Student: The target is bacterial translation initiation factor IF-1: MPKSKPNVIEVEGTVIEALPNAMFKVELANGHRLLAHVSGKMRMNFIRILAGDRVTVELSPYDLTRGRIVYRYK
The starting binder is a nanobody: QLQLVESGGGLVQAGGSLRLSCTASGSADAMGWFRQGPGKEREFVAVIFWSSGAAYYVDSVKGRFTISRDNAKNTLYLQMNSLKSEDTAVYYCAAQRIPGFGSTYYWGKGTRVTVSS

Predicted starting complex, target first:
């Protein structure tokens, strides 16, 4: 059987609040809020995420309340 | 419980168009379409956030498919243009209720779309 590809939606958002265990509350431009964790690659590169940062989040269409931060804008 | 009823599927020649509808028995925070082609797993097609109207698509349908909704009728639409044989699938309506930072998923029974070459 062919492998299914990941169903991922890339969205841009702004970090509202840092939470324990490298979790963050992120707000999208449309006003929807979600919980996101930082990608392992970003953690390995010691990228810090602060409230107010603009980020790219990978969002699952199967749970629109959770995502993974994969990029931080300057 | 939230009931979802799809309609609008059928047989169409490549290059043609179809419009799918999905009527919901109640409110949802987001609604969308998934599809399952022969021998494949179910895949995401498009989603729309209900109140804002913000829409997101899988790359393979961008520019060809348009998701929309009618708030008054609790009805979701998928306009499918420039259809290809690869779009042949059972299309499932899905709805998500997001009462905080969790969600509940609801699925319709599906409507079959067959694109002949």
């Amino acid at each position: 059987m062919p492998k299914s590809k990941p169903n991922v939606i890339e969205v841009e958002g702004t970090v509202i609040e840092a939470l324990p265990n490298a979790m963050f509350k992120v707000e999208l431009a449309n006003g929807h809020r979600l919980l996101a964790h930082v990608s392992g690659k970003m953690r390995m590169n010691f990228i810090r995420i602060l409230a107010g940062d603009r980020v790219t989040v990978e969002l699952s269409p199967y749970d629109l309340t959770r995502g993974r931060i994969v990029y931080r804008y300057k | 419980q939230l009931q979802l009823v799809e309609s609008g599927g059928g047989l169409v020649q490549a290059g043609g168009s179809l419009r799918l509808s999905c009527t919901a028995s109640g409110s949802a925070d987001a609604m969308g379409w998934f599809r399952q082609g022969p021998g494949k797993e179910r895949e995401f097609v498009a989603v729309i956030f209900w109140s804002s109207g913000a829409a997101y698509y899988v790359d393979s349908v961008k520019g060809r498919f348009t998701i929309s909704r009618d708030n008054a009728k609790n009805t979701l639409y998928l306009q499918m243009n420039s259809l290809k044989s690869e779009d042949t699938a059972v299309y499932y309506c899905a709805a998500q209720r997001i009462p905080g930072f969790g969600s509940t998923y609801y699925w319709g029974k599906g409507t079959r779309v067959t694109v002949s070459s």
Where do they meet?

Tutor: The site combines target strand residues, including I9, V11 and H32 to L35, with loop residues, notably P61 to T65. Binder F34, Y105 and W107 gather at target Y62, while binder F44 lies against target N7, I9 and P61. Numbering runs sequentially along each chain, with no antibody scheme. Every structure and effect here comes from computational prediction rather than measurement.

Student: Explain what F to Q at position 49 of the binder does to binding.

Tutor: It is predicted to impair binding. F49 rests against target H32 and L64, whereas the glutamine variant has no reliably placed complex. A polar amide is probably a poor replacement for a broad ring between those side chains. The starting design remains the parent sequence, the best so far, on which the next substitution is made.

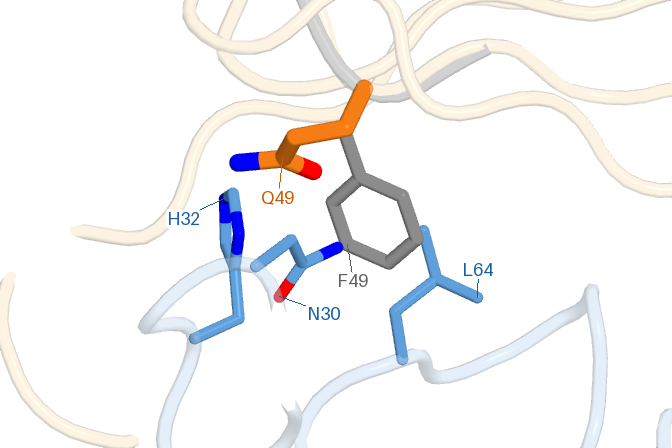
F to Q at position 49, overlaid on the parent's pose, with the old side chain gray, the new one orange and target N30, H32 and L64 blue. Dashes in these pictures mark polar contacts in a single prediction; some don't hold up in repeat predictions, and the text doesn't count them.

Student: I'm deciding whether to order G to T at position 102. Does it bind better or worse than the parent sequence?

Tutor: Better; predicted binding improves. Threonine only grazes target T65, as glycine does, but neighbouring binder F101 gains a backbone hydrogen bond to target R66. Replacing flexible glycine with a branched residue may steady the loop in a shape that suits that bond. T102 is carried forward.

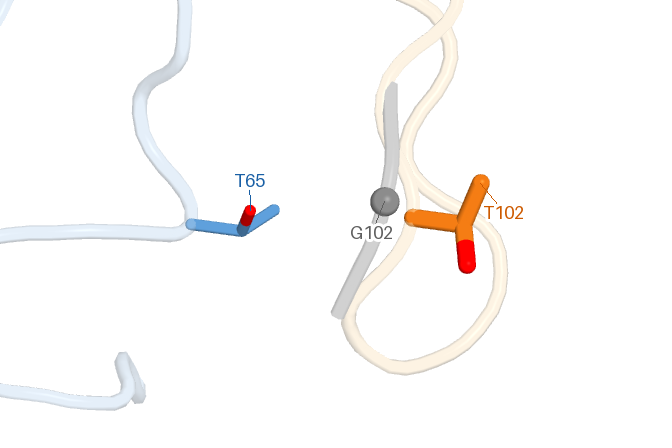
G to T at position 102, with target T65.

Student: Is binding lower or higher after F to E at position 49?

Tutor: Much lower, by prediction. In place of a complex with F49 against target H32 and L64, there is no dependable arrangement to inspect. Glutamate would remove the ring and bring a charge beside a leucine, where shedding water is likely costly. F49 stays.

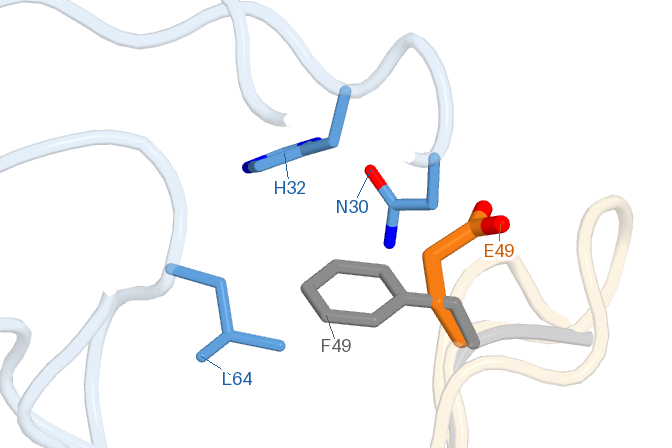
F to E at position 49, overlaid on the parent's pose, with target N30, H32 and L64.

Student: Would ordering F to M at position 101 give me a better binder than I have now?

Tutor: No, a worse one is expected. Methionine still lies against target K25, R33, L34 and L35, and binder I98 picks up contact with target H32, but the backbone hydrogen bonds from position 101 to target T65 and R66 disappear. The rigid ring may hold the backbone in place better than a flexible chain can. F101 stays.

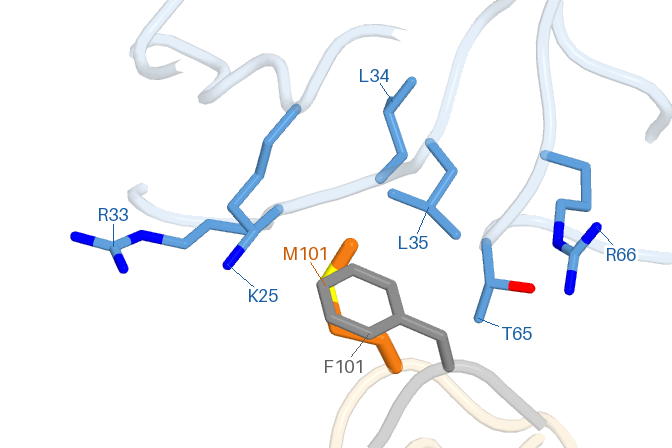
F to M at position 101, with target K25, R33, L34, L35, T65 and R66.

Student: What does A to T at position 54 do to binding?

Tutor: It enhances predicted binding. Both residues sit against target N30, and binder I98 now also reaches target L64. Threonine's small, partly polar side chain may fit beside the asparagine more snugly, though no new hydrogen bond appears there. T54 joins T102 in the parent sequence.

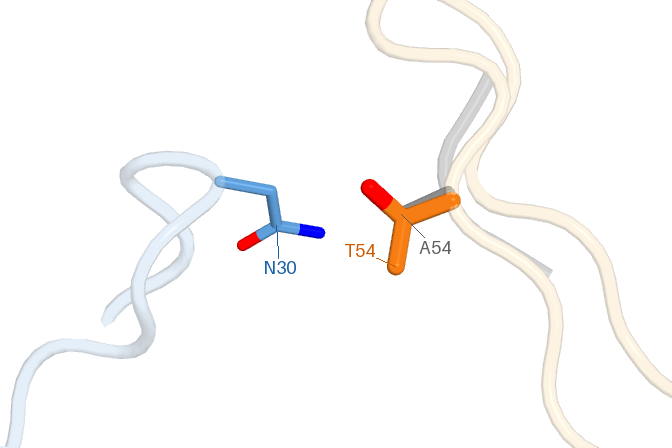
A to T at position 54, with target N30.

Student: On this new parent sequence, does F to E at position 49 bind better or worse?

Tutor: Far worse; computed binding drops sharply again. The parent's ring still meets target H32 and L64, and the glutamate variant cannot be placed with confidence. Having T54 apparently does nothing to make a charge acceptable here, so F49 remains.

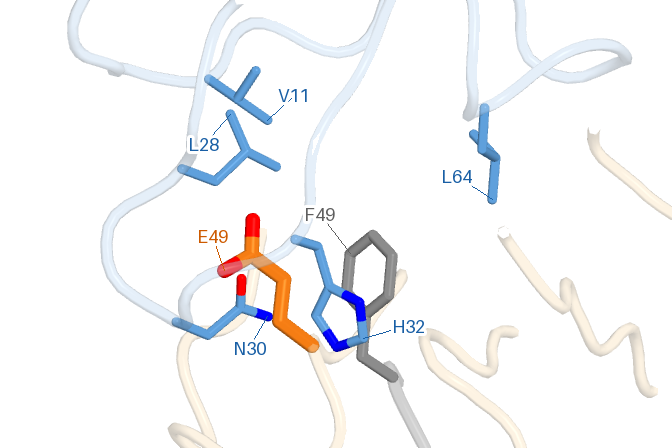
F to E at position 49, with target V11, L28, N30, H32 and L64.

Student: Is binding lower or higher after Q to K at position 96?

Tutor: It is predicted to be much lower. Q96 hydrogen bonds to the backbone of target P61 and L64 and leans on L64; with lysine, the binding geometry is uncertain. An amide can both donate and accept hydrogen bonds, while lysine only donates and carries a charge, so it probably cannot satisfy this loop. Q96 stays.

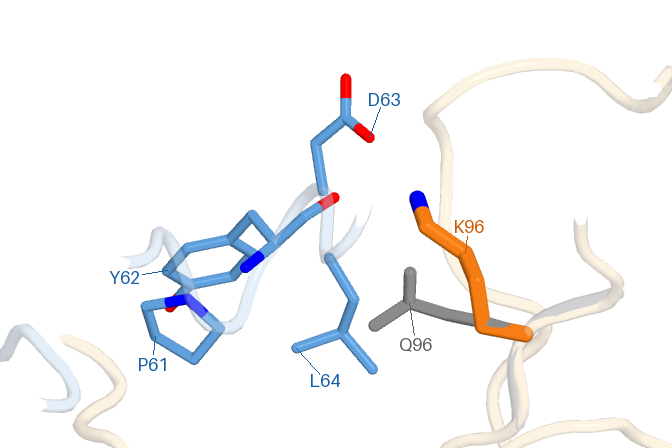
Q to K at position 96, overlaid on the parent's pose, with target P61, Y62, D63 and L64.

Student: Would F to L at position 49 give me a better binder?

Tutor: No, a far worse one in the prediction. No trustworthy pose shows whether leucine inherits the contacts with target H32 and L64. Since leucine is also nonpolar, hydrophobicity alone seems insufficient, and the ring's size or flat face probably matters. The parent sequence is unchanged.

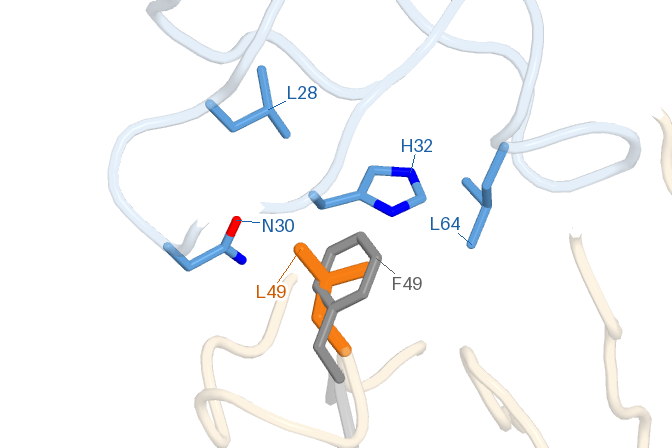
F to L at position 49, with target L28, N30, H32 and L64.

Student: Explain what F to Q at position 49 does now that T54 and T102 are present.

Tutor: It greatly impairs modelled binding, a larger setback against this parent than against the start. Again the complex is uncertain without the ring on target H32 and L64. Polar, charged and aliphatic replacements all fall short, which suggests a need for aromatic shape. F49 is kept.

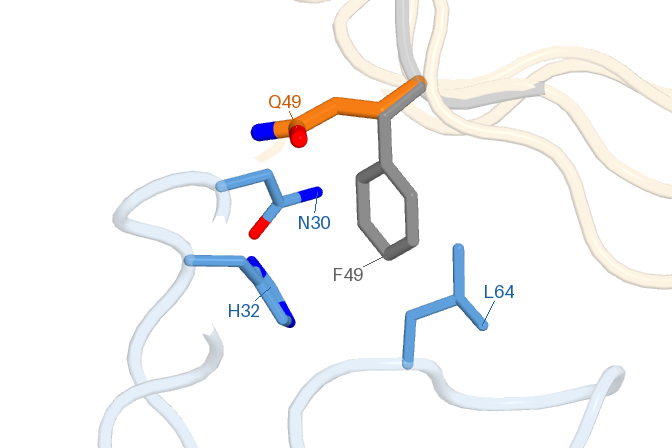
F to Q at position 49, overlaid on the parent's pose, with target N30, H32 and L64.

Student: I'm considering S to R at position 103. Does it bind better or worse?

Tutor: Worse; predicted binding drops. Serine just brushes target D63 and T65, whereas arginine presses against both and forms a salt bridge with D63. However, binder I98 loses contact with target L64, and binder F101 loses its backbone hydrogen bond to target T65. Accommodating the long side chain may shift the loop, costing more than the charge pair returns. S103 stays.

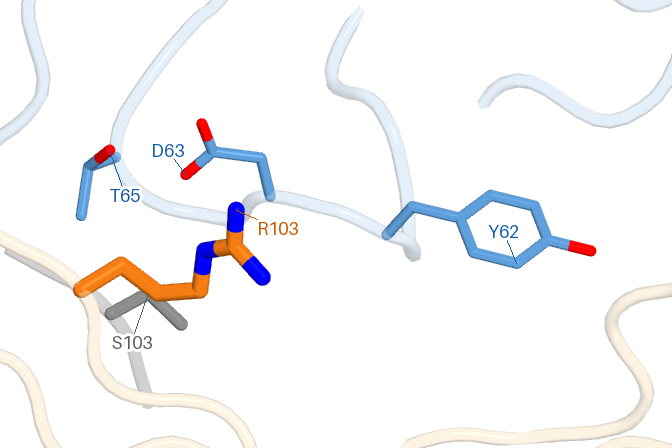
S to R at position 103, with target Y62, D63 and T65.

Student: Is binding lower or higher after T to H at position 54?

Tutor: Lower, as computed. Histidine touches target N30 just as threonine does, so the contacts don't explain the difference. With alanine also ranking below threonine, an intermediate size or a branched shape may fit best. T54 stays.

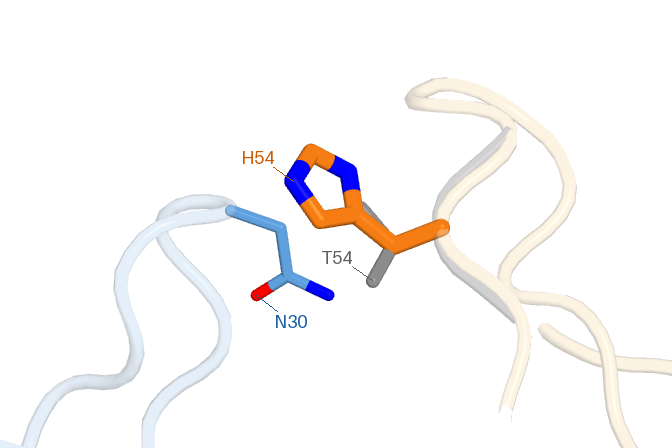
T to H at position 54, with target N30.

Student: Would ordering P to R at position 99 give me a better binder?

Tutor: Yes, a better one is predicted. Neither residue makes lasting contact with the target, and binder I98 even loses its contact with target L64, so the contacts leave this gain unexplained. Releasing proline's backbone constraint is one possibility. R99 joins T54 and T102 in the parent sequence.

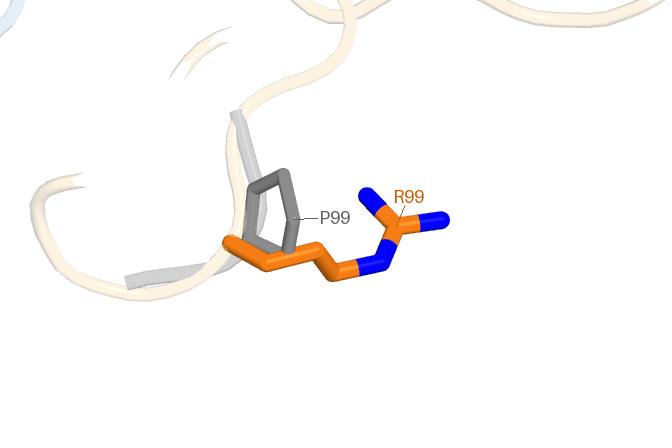
P to R at position 99, with no target residue near enough to draw.

Student: Explain what Y to V at position 56 does to binding.

Tutor: It severely impairs predicted binding. Tyrosine spans target I9 and V11, but valine reaches only I9. Binder S103 gains a hydrogen bond to target D63 without rescuing the variant. Valine is probably too short to cover this hydrophobic patch on the strand, and Y56 stays.

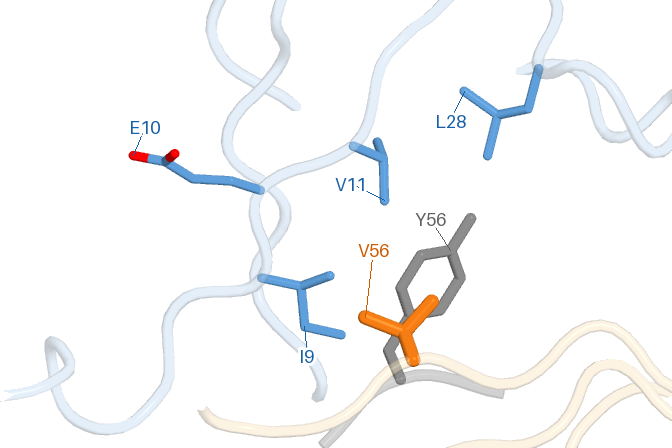
Y to V at position 56, with target I9, E10, V11 and L28.

Student: Does Y to F at position 56 bind better or worse than the parent sequence?

Tutor: Neither, it's predicted to be about the same. Phenylalanine covers both target I9 and V11, as tyrosine does. Together with the valine round, that suggests the ring does the work and the hydroxyl is dispensable. With no gain, the parent keeps Y56.

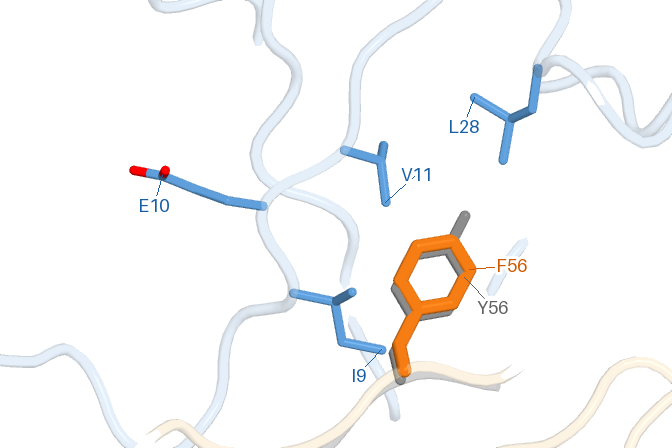
Y to F at position 56, with target I9, E10, V11 and L28.

Student: Is binding lower or higher after G to Y at position 100?

Tutor: Neither; computed binding is essentially the same. Glycine and tyrosine both make only glancing contact with target T65. The added ring probably points toward solvent, where it neither helps nor obstructs. G100 stays.

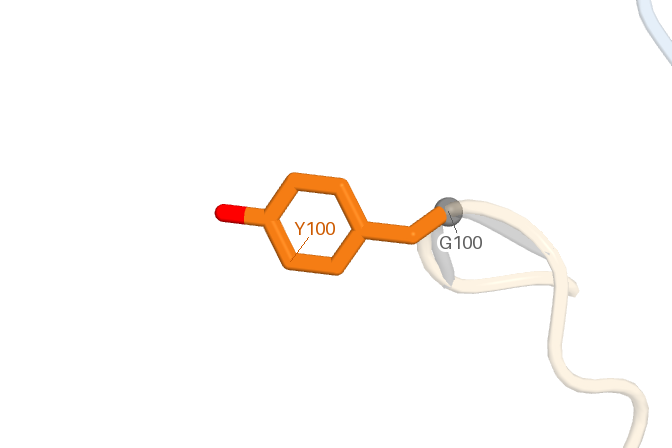
G to Y at position 100, with no target residue near enough to draw.

Student: Would ordering A to L at position 30 give me a better binder?

Tutor: No, a much worse one is expected. Alanine hardly reaches target L64, and leucine settles against it, but other contacts give way. Binder F49 loses target L64, binder T54 loses target N30, and binder Q96 loses its hydrogen bond to the backbone of target P61. The extra bulk seems to wedge the surfaces apart. A30 stays.

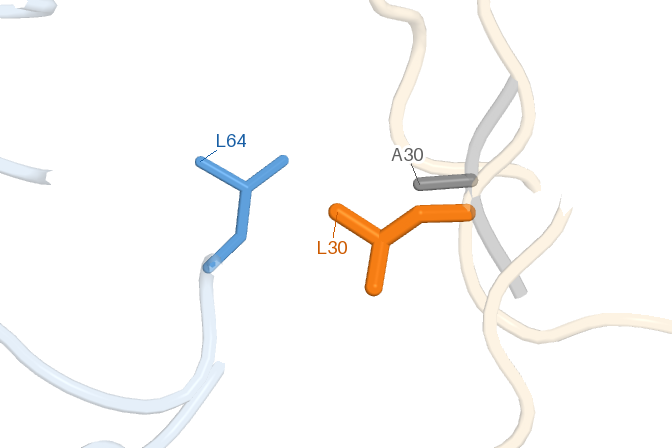
A to L at position 30, with target L64.

Student: Which design ranks best overall?

Tutor: The one carrying G to T at position 102, A to T at position 54 and P to R at position 99. Its predicted binding is far better than the start's, and its interface is modelled with confidence.
Its sequence is: QLQLVESGGGLVQAGGSLRLSCTASGSADAMGWFRQGPGKEREFVAVIFWSSGTAYYVDSVKGRFTISRDNAKNTLYLQMNSLKSEDTAVYYCAAQRIRGFTSTYYWGKGTRVTVSS

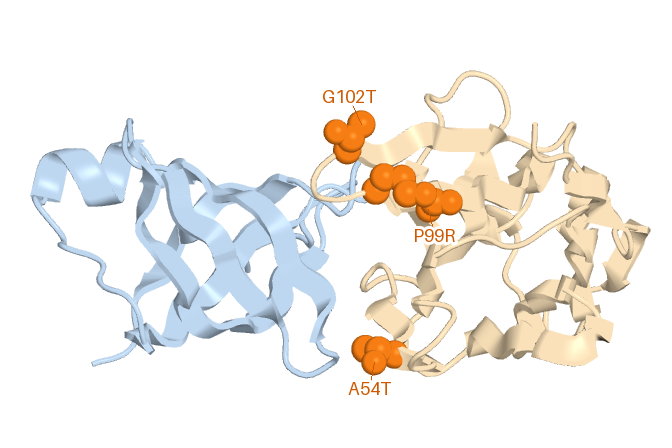
The whole final complex, with the target pale blue, the binder pale orange and the side chains that differ from the start as orange spheres.

Student: What does this target want from a binder?

Tutor: The predictions favor aromatic rings on its nonpolar patches: binder F49 against target H32 and L64, Y or F at binder position 56 across target I9 and V11, and binder F101 against target K25 and R33 to L35. Binder F34, F44, Y105 and W107 surround target P61 and Y62, though no round tests them. Hydrogen bonds appear to anchor that same stretch, from binder Q96 to the backbone of target P61 and L64, and from the backbone of binder F101 to target T65 and R66.

Around this core, the predictions favor threonine at binder positions 54 and 102, arginine over proline at 99, and small residues at 30 and 103, while 100 tolerates a ring. They argue against non-aromatic replacements at 49, 56 and 101, lysine at 96, and added bulk that wins a local contact, even a salt bridge, at the expense of existing packing and hydrogen bonds.